# Designing a minibinder against a DUF222 domain-containing protein

The surface this binder covers is mostly helical, a patch of hydrophobic side chains bordered by arginines and a histidine. It belongs to a DUF222 domain-containing protein from Streptomycetaceae.

Target sequence, possibly one domain of the protein: MNSADRLSRVDALLGIAVDGAAAAIPGGPGDVSAPHNRAAAFLLRRALEDRLDSILGARHPVLLRCAARTRIAWLAQHVGTASAGRYATTWHCLSLACHYHRSVLPPTRAELRGWRDDVAAVLRELPTP

Starting minibinder, 69 residues long: SSEKVIRTVMDLAEQLQEGRISPDGVKRVVRENAEDFRAAKPELLDVYLDILSALSGVSLRTFKEILGV

At the start, binder helix 1 lies against the target's Pro35, His36 and their neighbours. Binder helix 3 covers the target's Leu13, Ala39, Phe42 and Leu43, and forms salt bridges with its Arg6 and Arg9.

All structures and outcomes here are computed predictions, and none comes from an experiment. Each step makes one substitution in the incumbent, the best binder so far, and is compared with it.

## Around the target's Arg9 and Pro35

Step 1. What does L60E do in binder helix 4?

Result: The design ranks better. Binder Leu60 has no steady partner on the target, whereas the glutamate forms a salt bridge with target Arg9. Binder Asp50 also settles against that arginine. The gain plausibly comes from placing a negative charge within reach of a positive one, and L60E is carried forward.

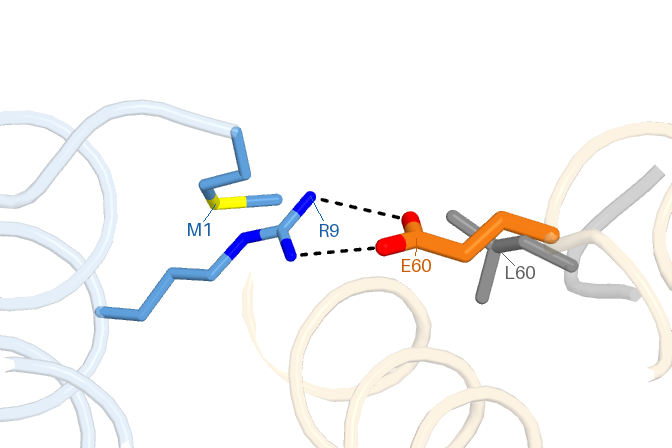
L60E beside target Met1 and Arg9, with the old side chain in gray, the new one in orange and the target's residues in blue. Only one of the repeated predictions is pictured each time, with dashes for its possible hydrogen bonds; the text goes by what most predictions agree on, which may be fewer bonds.

Step 2. How does I6N, in helix 1, affect the interface?

Result: Predicted affinity is higher. Binder Ile6 rests against target Pro35 and His36. Asparagine keeps the proline contact and adds a hydrogen bond to its backbone, which a hydrocarbon side chain cannot do.

Elsewhere, binder Met10 reaches target Phe42, binder Glu43 meets target Ala12, and binder Leu44 shifts from target Ile16 to Leu13. Binder Glu3 and Ala54 lose their contacts with target Val32 and Phe42, respectively. Either the hydrogen bond or this resettling could explain the gain. The incumbent now carries L60E+I6N.

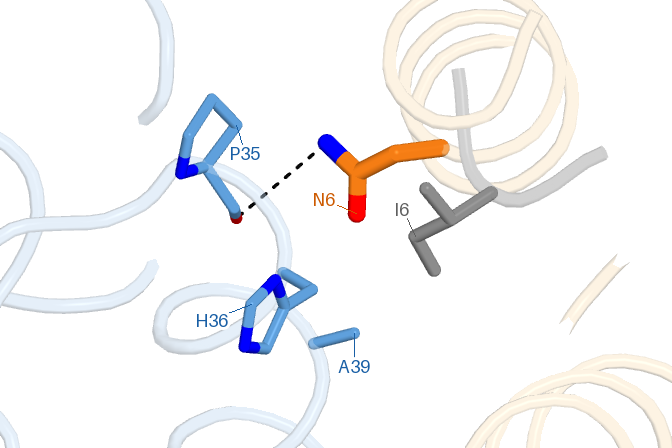
I6N with target Pro35, His36 and Ala39.

Step 3. What happens with D50Q, in helix 3?

Result: The variant ranks far worse. Binder Asp50 forms salt bridges with target Arg6 and Arg9 and also touches target Leu43. With glutamine, the binder cannot be placed confidently. A neutral amide can still hydrogen-bond, but probably cannot replace a charge shared between two arginines.

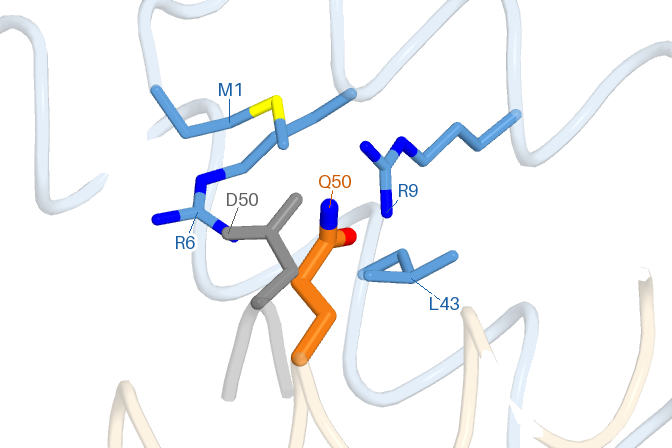
D50Q with target Met1, Arg6, Arg9 and Leu43.

## The beginning of binder helix 1

Step 4. How does E3L, exchanging an acid for a hydrophobic side chain, fare?

Result: The modelled interaction gets much weaker. Binder Glu3 only grazes target Pro35, and leucine finds no lasting contact. Binder Leu44 moves from target Leu13 back to Ile16, while binder Val47 and Tyr48 both lose target Ala39. These changes suggest a shifted pose, though the contacts at position 3 do not explain so large a loss.

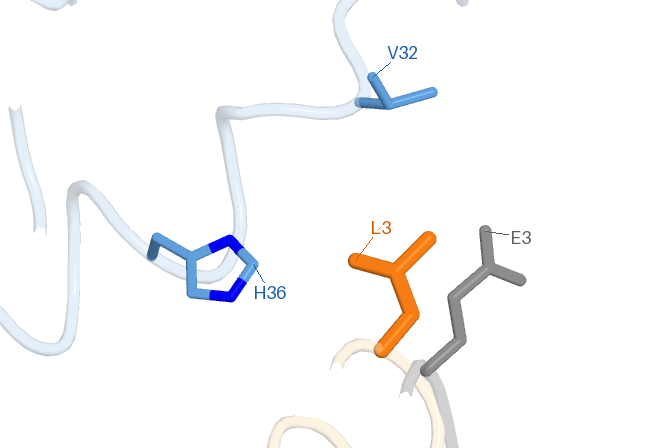
E3L near target Val32 and His36, with the old binder laid onto the new pose.

Step 5. What is the effect of R7Q, one helical turn along?

Result: It is predicted to weaken binding greatly. In the incumbent, binder Arg7 lies against target Tyr100 and hydrogen-bonds to it. The glutamine variant has no reliable placement. Arginine's long chain and flat, charged tip suit an aromatic ring, and the shorter, neutral glutamine may be unable to reproduce that fit.

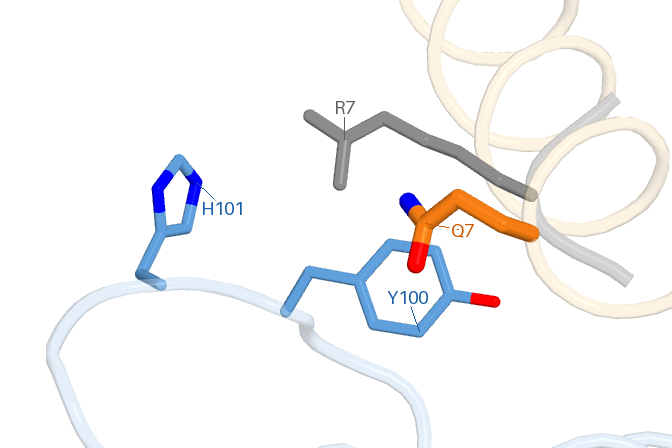
R7Q with target Tyr100 and His101.

Step 6. What about R7A at the same position?

Result: Predicted affinity is much lower. Alanine gives up both the hydrogen bond and the packing with target Tyr100, and holds nothing else on the target. Binder Met10 gains target Arg38, but binder Leu55 loses target Phe42. A methyl group is presumably too short to cross the gap that arginine spans.

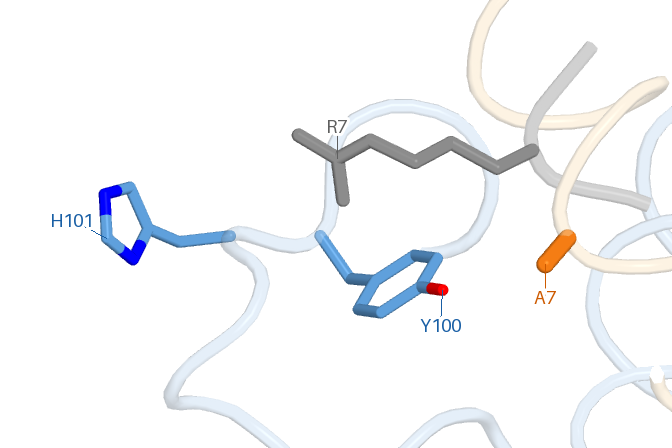
R7A with target Tyr100 and His101.

## The hydrophobic patch and its borders

Step 7. What does V47E do in helix 3?

Result: This substitution is predicted to be strongly deleterious. Binder Val47 nestles among target Arg9, Leu13, Ala39 and Leu43, and glutamate leaves the complex uncertain. Despite the nearby arginine, this site is mostly nonpolar, so burying a carboxylate there probably costs more than charge pairing could return.

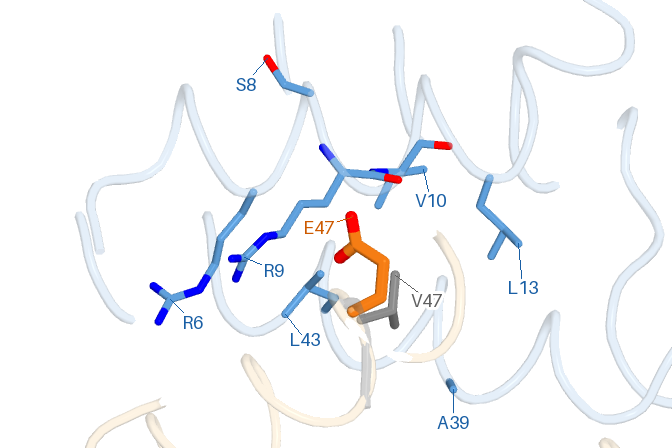
V47E laid onto the earlier design's pose, with target residues including Arg9, Leu13, Ala39 and Leu43.

Step 8. How does L55M, farther along helix 3, compare with the incumbent?

Result: It ranks far worse. Binder Leu55 leans on the ring of target Phe42, while the methionine variant yields no dependable pose. Both side chains are hydrophobic, so the difference may lie in shape, since leucine is branched and less flexible.

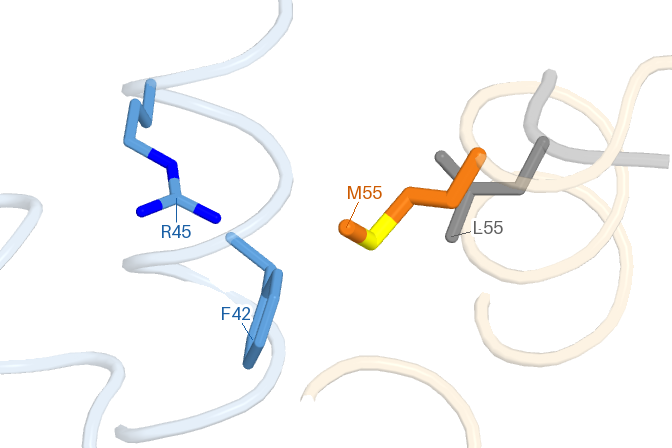
L55M with target Phe42 and Arg45.

Step 9. What follows from D46E, which lengthens an acid in helix 3?

Result: The modelled interaction becomes far weaker. Binder Asp46 sits against target Arg9, and with glutamate no convincing complex emerges. The charge is unchanged, which suggests that geometry matters beside an arginine also contacted by binder Val47, Asp50 and Glu60.

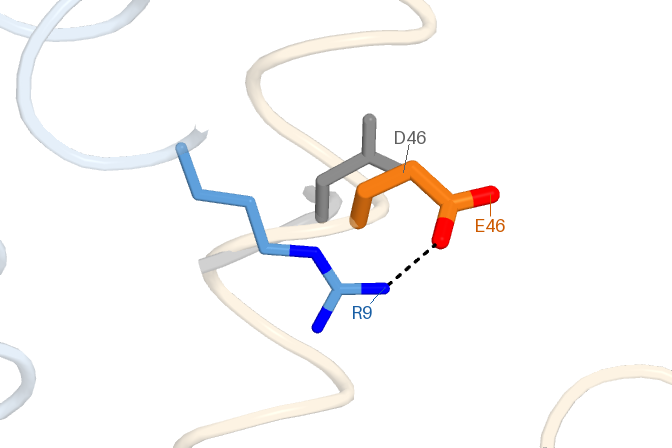
D46E with target Arg9.

Step 10. How does the design respond to E60W in helix 4?

Result: Predicted affinity is far lower. The salt bridge from binder Glu60 to target Arg9 is no longer possible, and the binder's position becomes uncertain. Tryptophan, like the original leucine, is hydrophobic and uncharged. Both rank below glutamate, consistent with a preference for an acid here, and tryptophan's bulk may add to the cost.

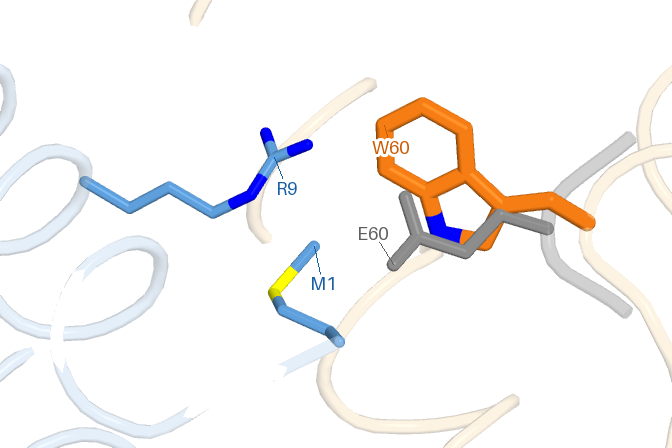
E60W with target Met1 and Arg9.

Step 11. What happens when L55K puts a positive charge in helix 3?

Result: Binding is predicted to weaken sharply. Binder Leu55 offers target Phe42 a nonpolar surface, whereas the lysine variant cannot be positioned reliably. Lysine shares methionine's flexible, unbranched shape, and its charge may also be unwelcome near target Arg45.

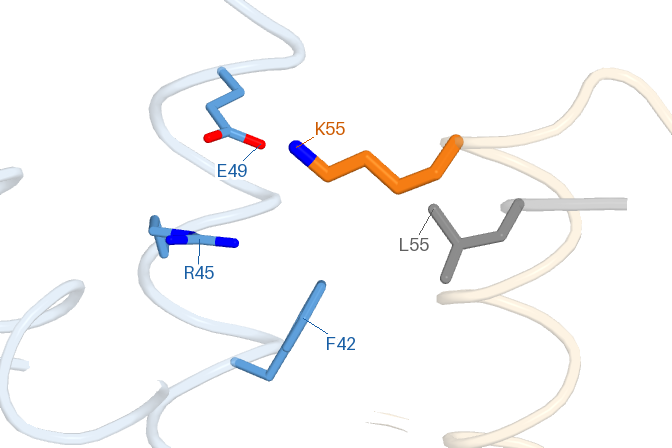
L55K with target Phe42, Arg45 and Glu49.

## The target's Tyr100 and Arg9

Step 12. What does R7Y do by bringing an aromatic ring to helix 1?

Result: The design ranks much worse. Binder Arg7 touches and hydrogen-bonds to target Tyr100, but tyrosine gives no trustworthy arrangement of the two chains. With glutamine and alanine also faring poorly, the position seems to favor arginine's combination of reach, charge and hydrogen bonding.

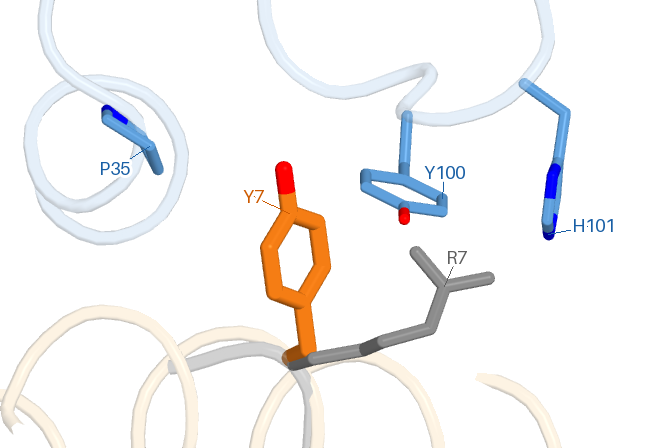
R7Y laid onto the earlier design's pose, with target Pro35, Tyr100 and His101.

Step 13. How does D46G, which removes a side chain from helix 3, turn out?

Result: It is predicted to be highly deleterious. Glycine has no side chain to replace that of binder Asp46 against target Arg9, and the pose is left in doubt. Glycine can also loosen a helix. Together with D46E, this suggests that aspartate's particular size suits the site.

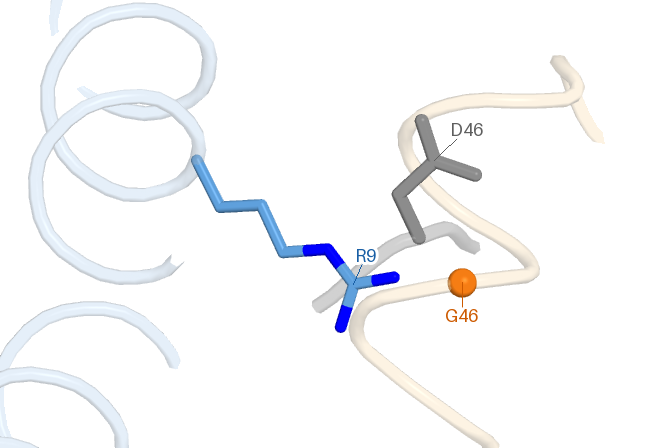
D46G with target Arg9.

## Along the target helix from His36 to Phe42

Step 14. What is the effect of L44E, near the start of helix 3?

Result: The design ranks far better. Binder Leu44 contacts target Leu13 and His36. Glutamate stays against the histidine, adds a hydrogen bond to it, and touches target Ile16 in place of Leu13. Binder Met10 also gains target Arg38, while binder Tyr48 loses target Ala39.

A likely reading is that glutamate's methylene groups preserve some packing while its carboxylate gives the histidine a polar partner. Compare V47E, where the same residue enters more enclosed, nonpolar surroundings. The incumbent becomes L60E+I6N+L44E.

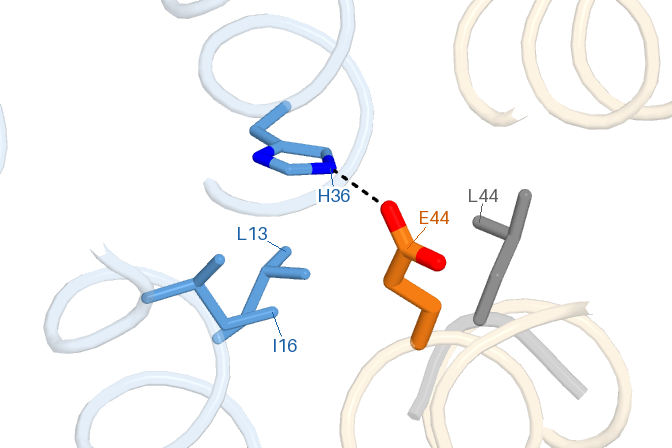
L44E with target Leu13, Ile16 and His36.

Step 15. How does L55F fare in helix 3?

Result: Predicted affinity is lower. Phenylalanine contacts target Phe42, as binder Leu55 does, and gains no new partner. The larger ring may fit less comfortably, but the contacts alone do not explain the decline.

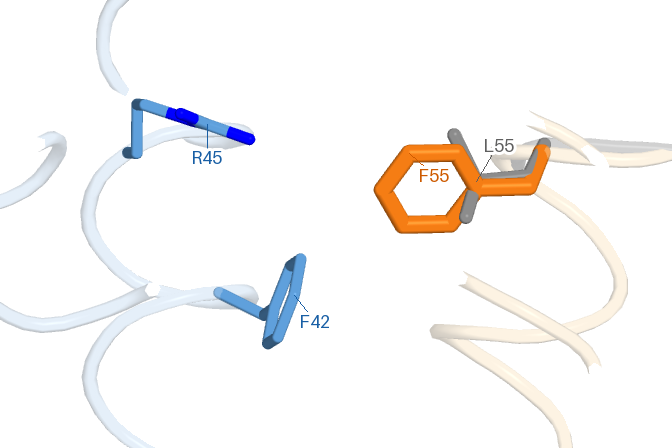
L55F with target Phe42 and Arg45.

Step 16. What does M10I do in helix 1?

Result: The modelled interaction gets much weaker. Binder Met10 lies across target Arg38 and Ala39, and with isoleucine the binder has no well-defined placement. Isoleucine is shorter and branches close to the backbone, so it may be unable to follow methionine's path to the target.

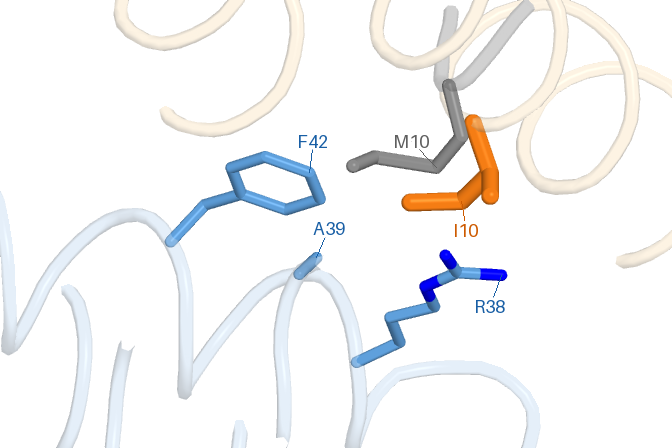
M10I with target Arg38, Ala39 and Phe42.

## The whole interface

The best design is L60E+I6N+L44E, which ranks far better than the start and has a confidently predicted interface.

Final sequence: SSEKVNRTVMDLAEQLQEGRISPDGVKRVVRENAEDFRAAKPEELDVYLDILSALSGVSERTFKEILGV

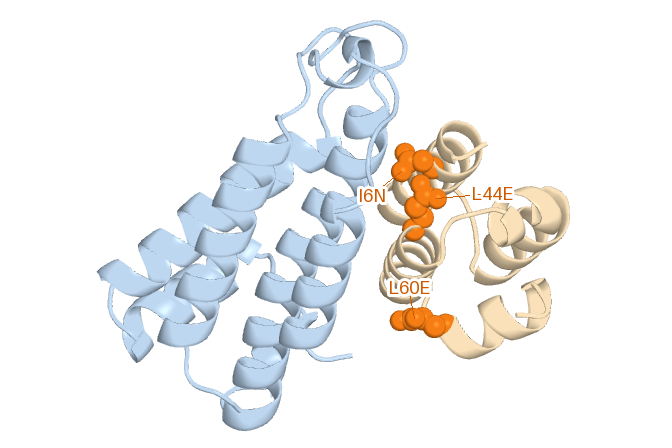
The final complex, with the target in pale blue, the binder in pale orange and the side chains changed by L60E+I6N+L44E as orange spheres.

The predictions favor a binder that meets the target's Arg6 and Arg9 with acids. Binder Asp50 pairs with both, while binder Glu60 pairs with target Arg9 and binder Asp46 rests against it. The hydrophobic patch is best covered by aliphatic side chains: binder Val47, Ile51 and Leu55 over target Leu13, Ala39, Phe42 and Leu43, and binder Met10 beside target Arg38 and Ala39. The case for binder Ile51 rests on its contacts alone.

At the borders, the predictions favor side chains that both pack and hydrogen-bond, with binder Asn6 at target Pro35 and binder Glu44 at target His36. They also favor keeping binder Glu3 and Arg7, although neither is among the final design's main contacts.

The changes to avoid, on these predictions, are removing the acids that face the arginines, putting charge at binder position 47 or 55, and assuming that similar residues are interchangeable. D46E, L55M and M10I each preserve the general chemistry of a side chain, yet each is predicted to weaken binding greatly.